# Minibinder mutations against a Pseudonocardiaceae carrier domain

The target is a carrier domain-containing protein from Pseudonocardiaceae, possibly represented here by a single domain.

Target sequence: MTIAPSKSGLSTEQLVATLAELMTQGGFPTTARELNENLDALYDKWELDSLGHLDLMVALGNRFGVTITDADAEELKTPTATLHFLTTVLRVDS

Starting binder, 94 residues: SLKDQLKEIKELLKELKKAGPDSKEAKEIVKILKEMGEELVKEYKGEKSPKLRKDIERLARFQDALDMVMGMDPYRDPTFKDLEKQIKKVEKQA

Structure prediction before any mutation:
Amino acid sequence: MTIAPSKSGLSTEQLVATLAELMTQGGFPTTARELNENLDALYDKWELDSLGHLDLMVALGNRFGVTITDADAEELKTPTATLHFLTTVLRVDS
Amino acid sequence: SLKDQLKEIKELLKELKKAGPDSKEAKEIVKILKEMGEELVKEYKGEKSPKLRKDIERLARFQDALDMVMGMDPYRDPTFKDLEKQIKKVEKQA
């Protein structure tokens, strides 16, 4: 069964692609393929510094219309953690 | 000169660390650092080295972010550390 993506019904593949897009736009280039191969790596792998991480969290909140608190962001140190957070908050809102 | 501007930024950052994050002194220093970052970007807009121009833009982005970061405990100290690293990156090219 294939999940048809939409803005309100995002698939995991779309979330990874969006995460890669936002990281790249923020100056930390990557691809969906690279993220999928390294989901458990700390963001340090992409040389994401503290400000880059903050910018990414703001960009994610804006893109998906969700609130990411400082406490949430402190837990979102890997793509895996970020994706789990997003799937959790987007499912609850639907 | 770039060397002189970097020296002044380092001195202001040293004083910012001594001031409490909510102090009047910290707010004044943050404002000065933001203005210095804006001046650096303007001054080096025509810089022929893409690496130096990008590194100056990144430095100024750190300086611009301090107003917000000073109020965000998880990001404050890591941002000071990364800002100091960015200063060194520009210094190597000065």

The site is largely helical, with the target's Leu51 and Leu54 lying among polar Ser50 and His53 and acidic Asp49, Asp55 and Asp70. The binder meets it through helices 3 and 4 and the loop between them. All structures and outcomes here come from computation, not from measurement. Each step mutates the best design so far and is judged against it.

## Step 1: M68F/T79S/D82E

Predicted binding is much weaker with M68F/T79S/D82E. Originally, the binder's Met68 rests against target Leu54, while its Thr79 and Asp82 hydrogen-bond to target Ser50. A longer acid at 82 could misalign those bonds, but the variant cannot be placed reliably and no single mutation can be blamed.

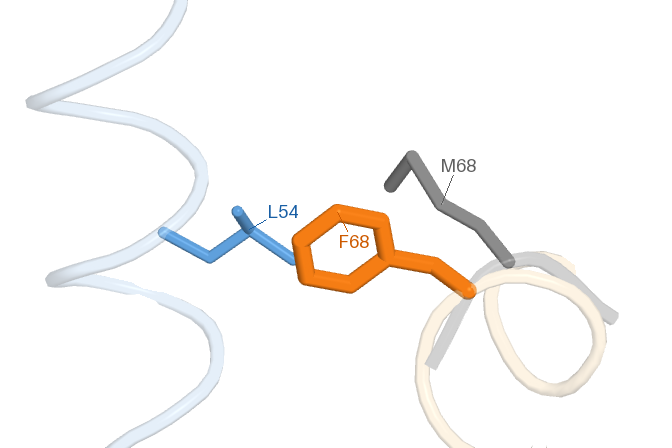
M68F near target Leu54, overlaid on the earlier pose, with the old side chain gray, the new one orange and the target blue. Throughout, dashed lines are the polar contacts of just the one model drawn; some don't hold up in repeat predictions, and the text doesn't count them.

## Step 2: R61K/F62Y/P78L

R61K/F62Y/P78L makes the design far less likely to bind, by the model. The binder's Arg61 and Phe62 normally cover target Leu51, with Arg61 also forming a salt bridge to target Asp55, and the backbone of binder Pro78 bonds to target Ser50. With no dependable pose, it is unclear which change matters.

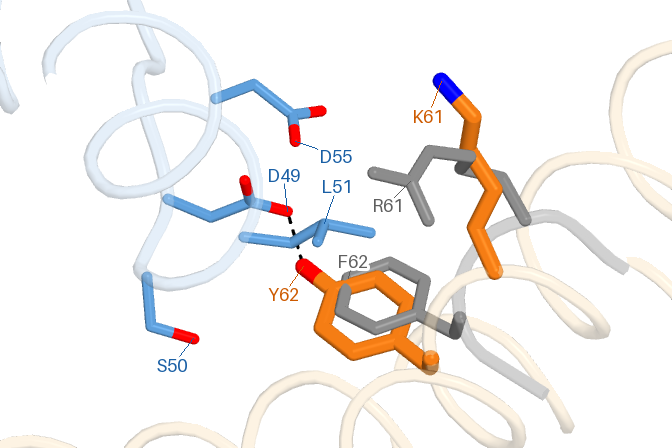
F62Y and R61K with target Asp49, Ser50, Leu51 and Asp55.

## Step 3: Y75F

Y75F weakens predicted binding. In helix 4, binder Tyr75 lies against target Ser50, His53, Leu54 and Ala73 and hydrogen-bonds to His53. Phenylalanine, lacking the hydroxyl, retains only Leu54 and Ala73. In this setting, the hydroxyl may help seat the ring.

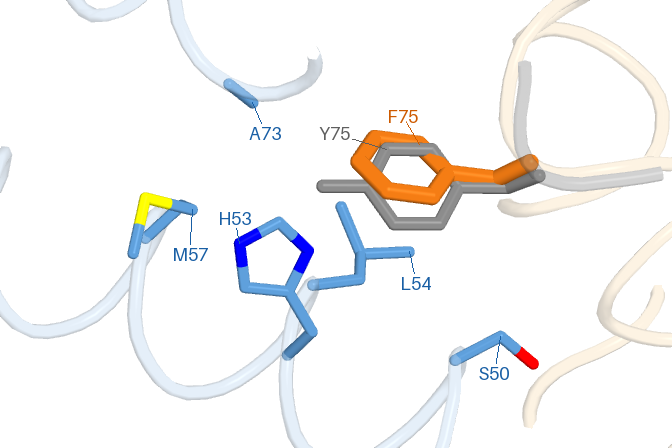
Y75F with target Ser50, His53, Leu54, Met57 and Ala73.

## Step 4: A65T/Y75L

With A65T/Y75L, predicted binding drops sharply and the pose becomes uncertain. Threonine adds a polar branch where binder Ala65 touches target Leu51, and leucine removes the ring beside target His53 and Leu54. Either could spoil the fit.

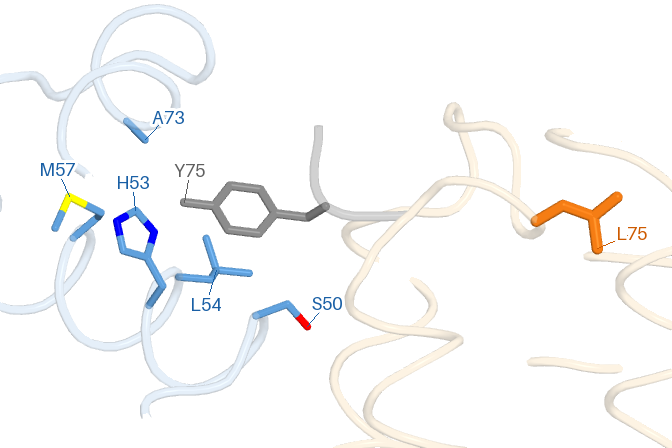
Y75L overlaid on the earlier pose, with target Ser50, His53, Leu54, Met57 and Ala73.

## Step 5: M68Y/P74Y

Predicted binding is stronger with M68Y/P74Y, which becomes the best design so far. The binder's loop residue Pro74 touches only target Asp70, whereas Tyr74 reaches target Ala73 and Glu74 and makes a backbone hydrogen bond to Asp70. Binder Asp73 gains a backbone bond to Asp70 too, while Tyr68 gives up methionine's steady contact with target Leu54. The contacts suggest a better-seated loop, although neither mutation is tested alone.

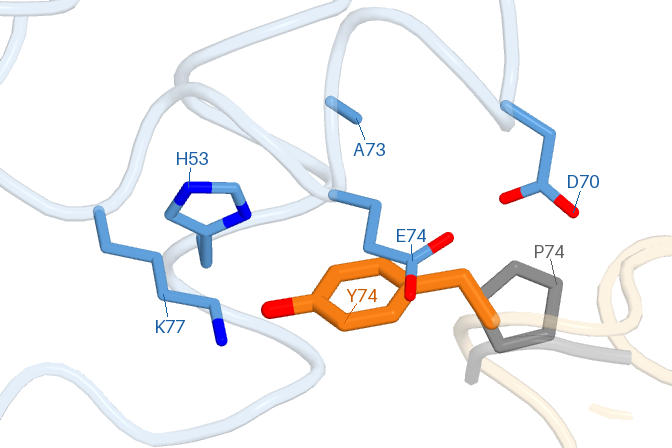
P74Y with target His53, Asp70, Ala73, Glu74 and Lys77.

## Step 6: T79I

By the model, T79I makes binding more likely, and it is carried forward. Binder Thr79, in helix 4, by now only grazes target Ser50; isoleucine settles against both Ser50 and Leu51. The larger nonpolar side chain probably buries the leucine better. Binder Pro78 also regains its backbone bond to Ser50, although binder Met72 leaves target Leu54.

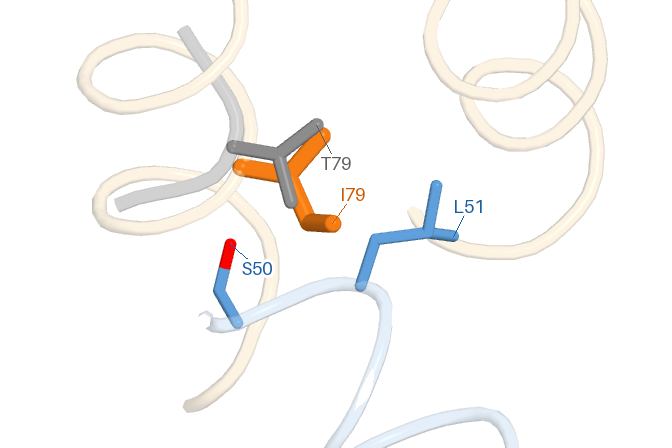
T79I with target Ser50 and Leu51.

## Step 7: D77E

D77E leaves predicted binding about the same and is not retained. Neither acid at this position in binder helix 4 touches the target consistently. Binder Met72 returns to target Leu54, without evident benefit.

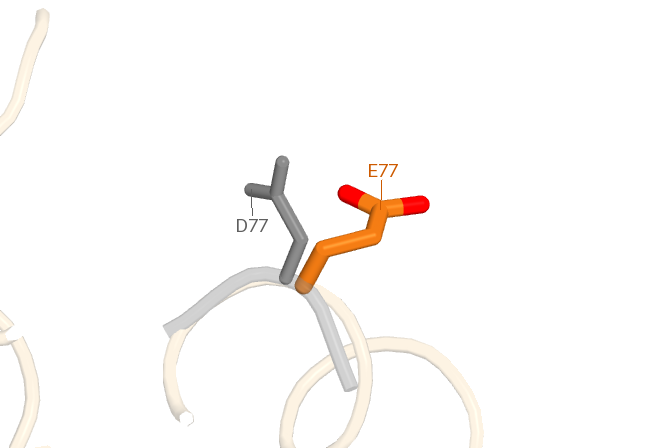
D77E, with no target residue close enough to draw.

## Step 8: E8A/Q63A/L83F

Predicted binding is essentially unchanged by E8A/Q63A/L83F, and the set is dropped. These positions, in binder helices 1, 3 and 4, make no lasting target contact before or after, which probably explains the indifference.

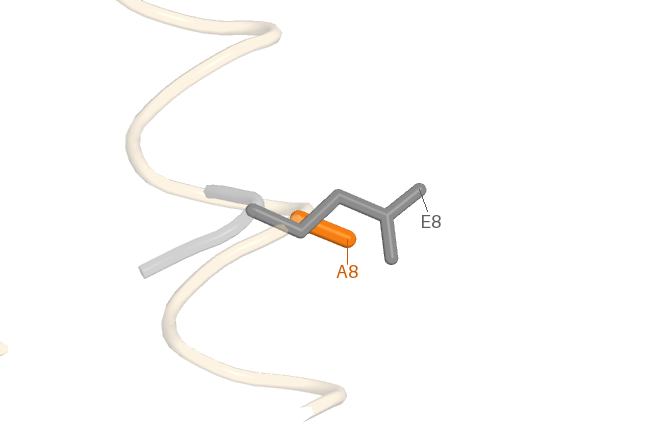
E8A, with no target residue within drawing range.

## Step 9: D82Y

D82Y alone greatly weakens predicted binding, leaving no trustworthy pose. Binder Asp82 hydrogen-bonds to both the side chain and the backbone of target Ser50, despite the like charge of target Asp49 nearby. Tyrosine removes that repulsion but presumably cannot reproduce the compact carboxylate's bonds.

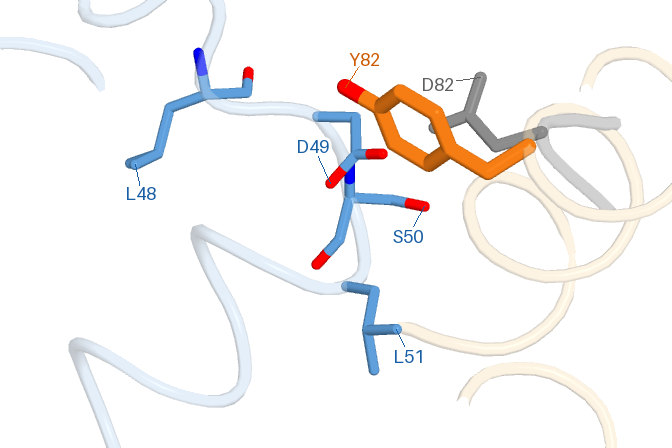
D82Y overlaid on the earlier pose, with target Leu48, Asp49, Ser50 and Leu51.

## Step 10: Y74R

The Y74R variant is less likely to bind, by the model. Arginine in the binder's loop gains a salt bridge to target Glu74 but loses the contact with target Ala73 and the backbone bond to target Asp70. An exposed charge pair seems a poor exchange for the way tyrosine sits.

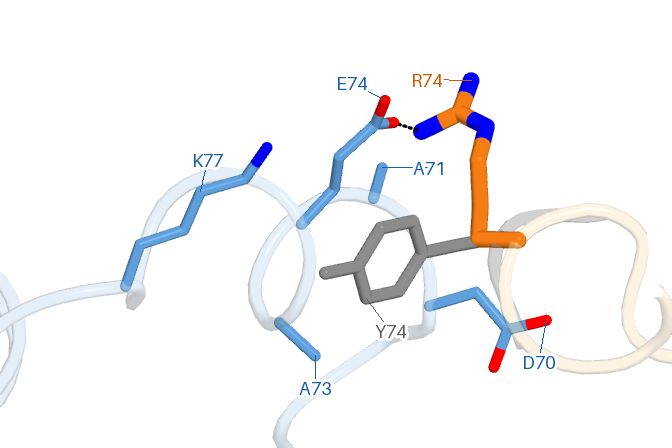
Y74R with target Asp70, Ala71, Ala73, Glu74 and Lys77.

## Step 11: S49N/Y75F/F80A

S49N/Y75F/F80A strengthens predicted binding, and all three mutations are kept. Binder Phe75 loses tyrosine's hydrogen bond to target His53 but stays against His53, Leu54 and Ala73 and adds a backbone bond to target Asp70. Binder Val69 now meets target Leu54, and binder Tyr74 reaches target Lys77. Binder positions 49 and 80 have no steady target contact in either form.

Since Y75F alone weakens predicted binding in step 3, its effect may depend on the altered loop, or the accompanying mutations may act indirectly.

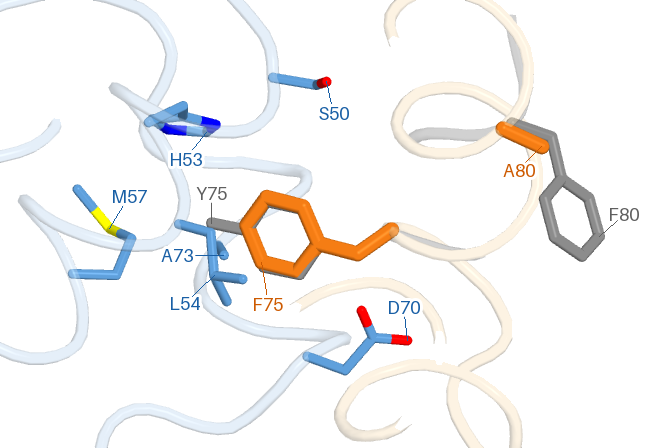
Y75F and F80A with target Ser50, His53, Leu54, Met57, Asp70 and Ala73.

## Step 12: D82S

Predicted binding is far weaker after D82S. Serine at binder position 82 still hydrogen-bonds to target Ser50 and escapes the repulsion from target Asp49, but the bond to Ser50's backbone disappears. Because serine is small, bulk cannot explain this result, which points to aspartate's bonding geometry.

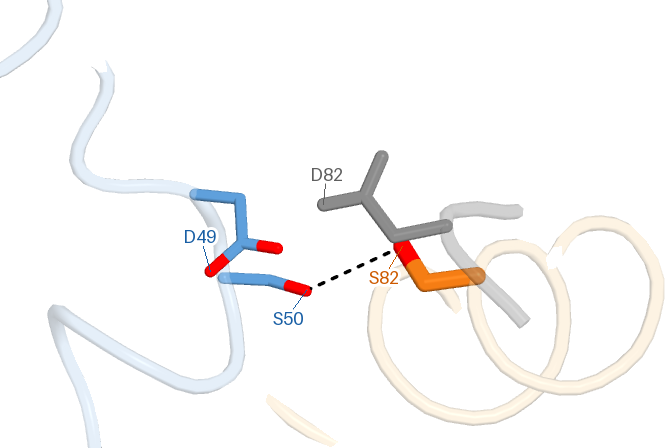
D82S with target Asp49 and Ser50.

## Step 13: R58L/D82A

The model finds R58L/D82A much less likely to bind. Binder Arg58, in helix 3, pairs with target Asp49 and lies against target Leu51; leucine loses the salt bridge and merely brushes Leu51. The binder's Ala82 and Pro78 no longer bond to target Ser50, and a new contact between binder Tyr68 and target Val58 does not compensate. The change at 82 might suffice, so the cost of R58L is unknown.

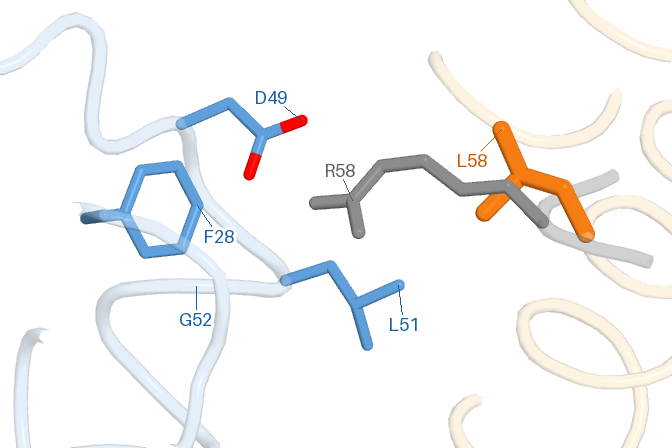
R58L with target Phe28, Asp49, Leu51 and Gly52.

## Step 14: R61G/A65L/D82Y

A large fall in predicted binding follows R61G/A65L/D82Y, with no reliable pose. Glycine removes the binder side chain that pairs with target Asp55, and leucine adds bulk where binder Ala65 skims target Leu51 and Leu54. D82Y is already strongly unfavorable alone, so little can be inferred about the others.

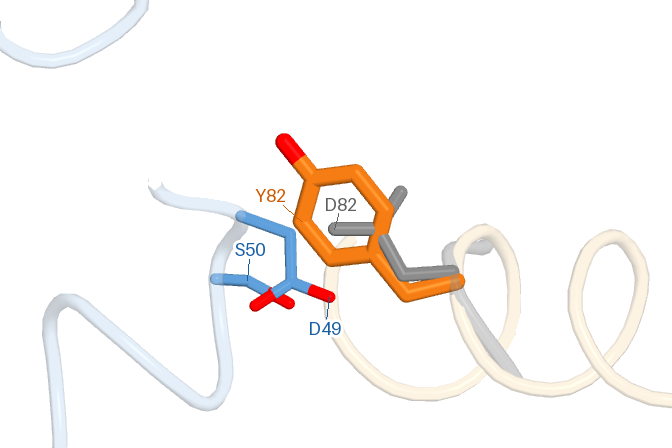
D82Y overlaid on the earlier pose, with target Asp49 and Ser50.

## Step 15: Y74W

Y74W gives weaker predicted binding. Tryptophan in the binder's loop preserves the backbone bond to target Asp70 and the packing against Asp70, Ala73, Glu74 and Lys77, but loses target His53. Tyrosine's shape may fit better, though the contacts differ too little to be sure.

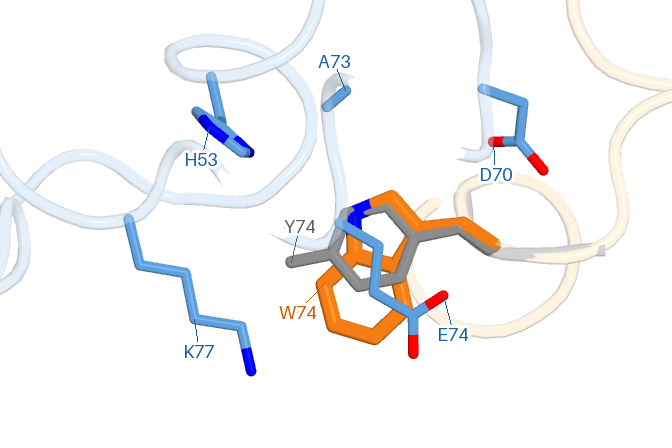
Y74W with target His53, Asp70, Ala73, Glu74 and Lys77.

## Step 16: D73K/F75L/D82L

Binding becomes far less likely, by the model, with D73K/F75L/D82L. The mutations alter both binder Asp73 and Phe75, which make backbone bonds to target Asp70, and remove the carboxylate that holds target Ser50. The variant has no well-defined pose, and the effects cannot be separated.

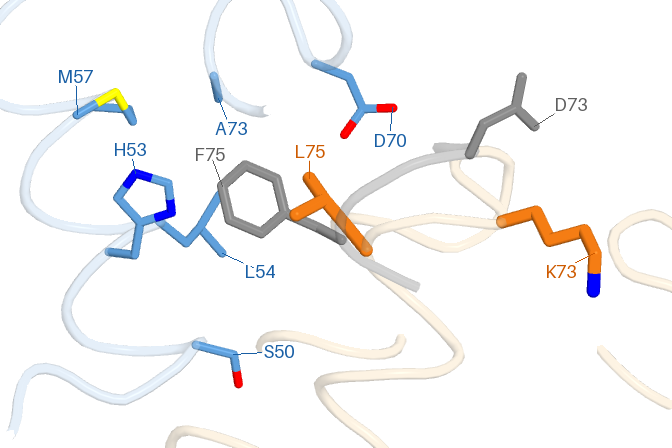
F75L and D73K overlaid on the earlier pose, with target Ser50, His53, Leu54, Met57, Asp70 and Ala73.

## The resulting design

The best design overall comes from step 11 and carries S49N/M68Y/P74Y/Y75F/T79I/F80A. Its predicted binding is much stronger than the starting binder's, and its interface is modelled with confidence.

Final sequence: SLKDQLKEIKELLKELKKAGPDSKEAKEIVKILKEMGEELVKEYKGEKNPKLRKDIERLARFQDALDYVMGMDYFRDPIAKDLEKQIKKVEKQA

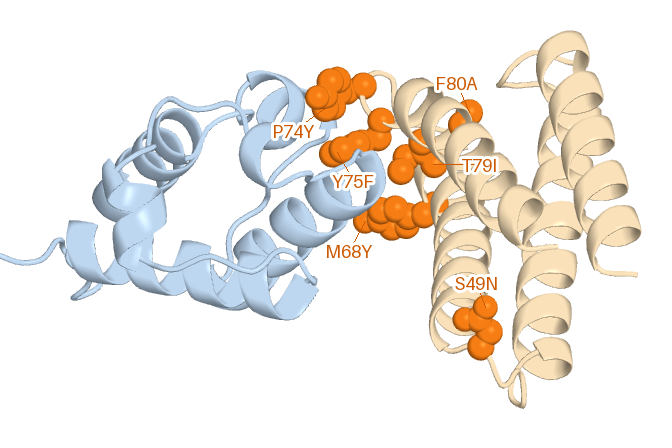
The final complex, with the target pale blue, the binder pale orange and the mutated side chains as orange spheres.

## What the predictions favor

The predictions most clearly favor aspartate at binder position 82, holding the side chain and backbone of target Ser50 despite the neighboring acid. Beside it, they prefer isoleucine to threonine at 79, against target Leu51, with binder Pro78 adding a backbone bond to Ser50.

In the binder's loop, tyrosine at 74 is preferred to arginine or tryptophan, and positions 73 to 75 make backbone bonds to target Asp70. An aromatic ring at 75 covers target His53, Leu54 and Ala73, with the choice of tyrosine or phenylalanine apparently depending on context.

Binder helix 3 supplies Arg58 and Arg61 for target Asp49 and Asp55, Phe62 for target Leu51, and Tyr68 and Val69 for target Leu54, though none is tested alone. The predictions argue against replacing binder Asp82, against trading the ring at 74 for a salt bridge and, more tentatively, against leucine at 75.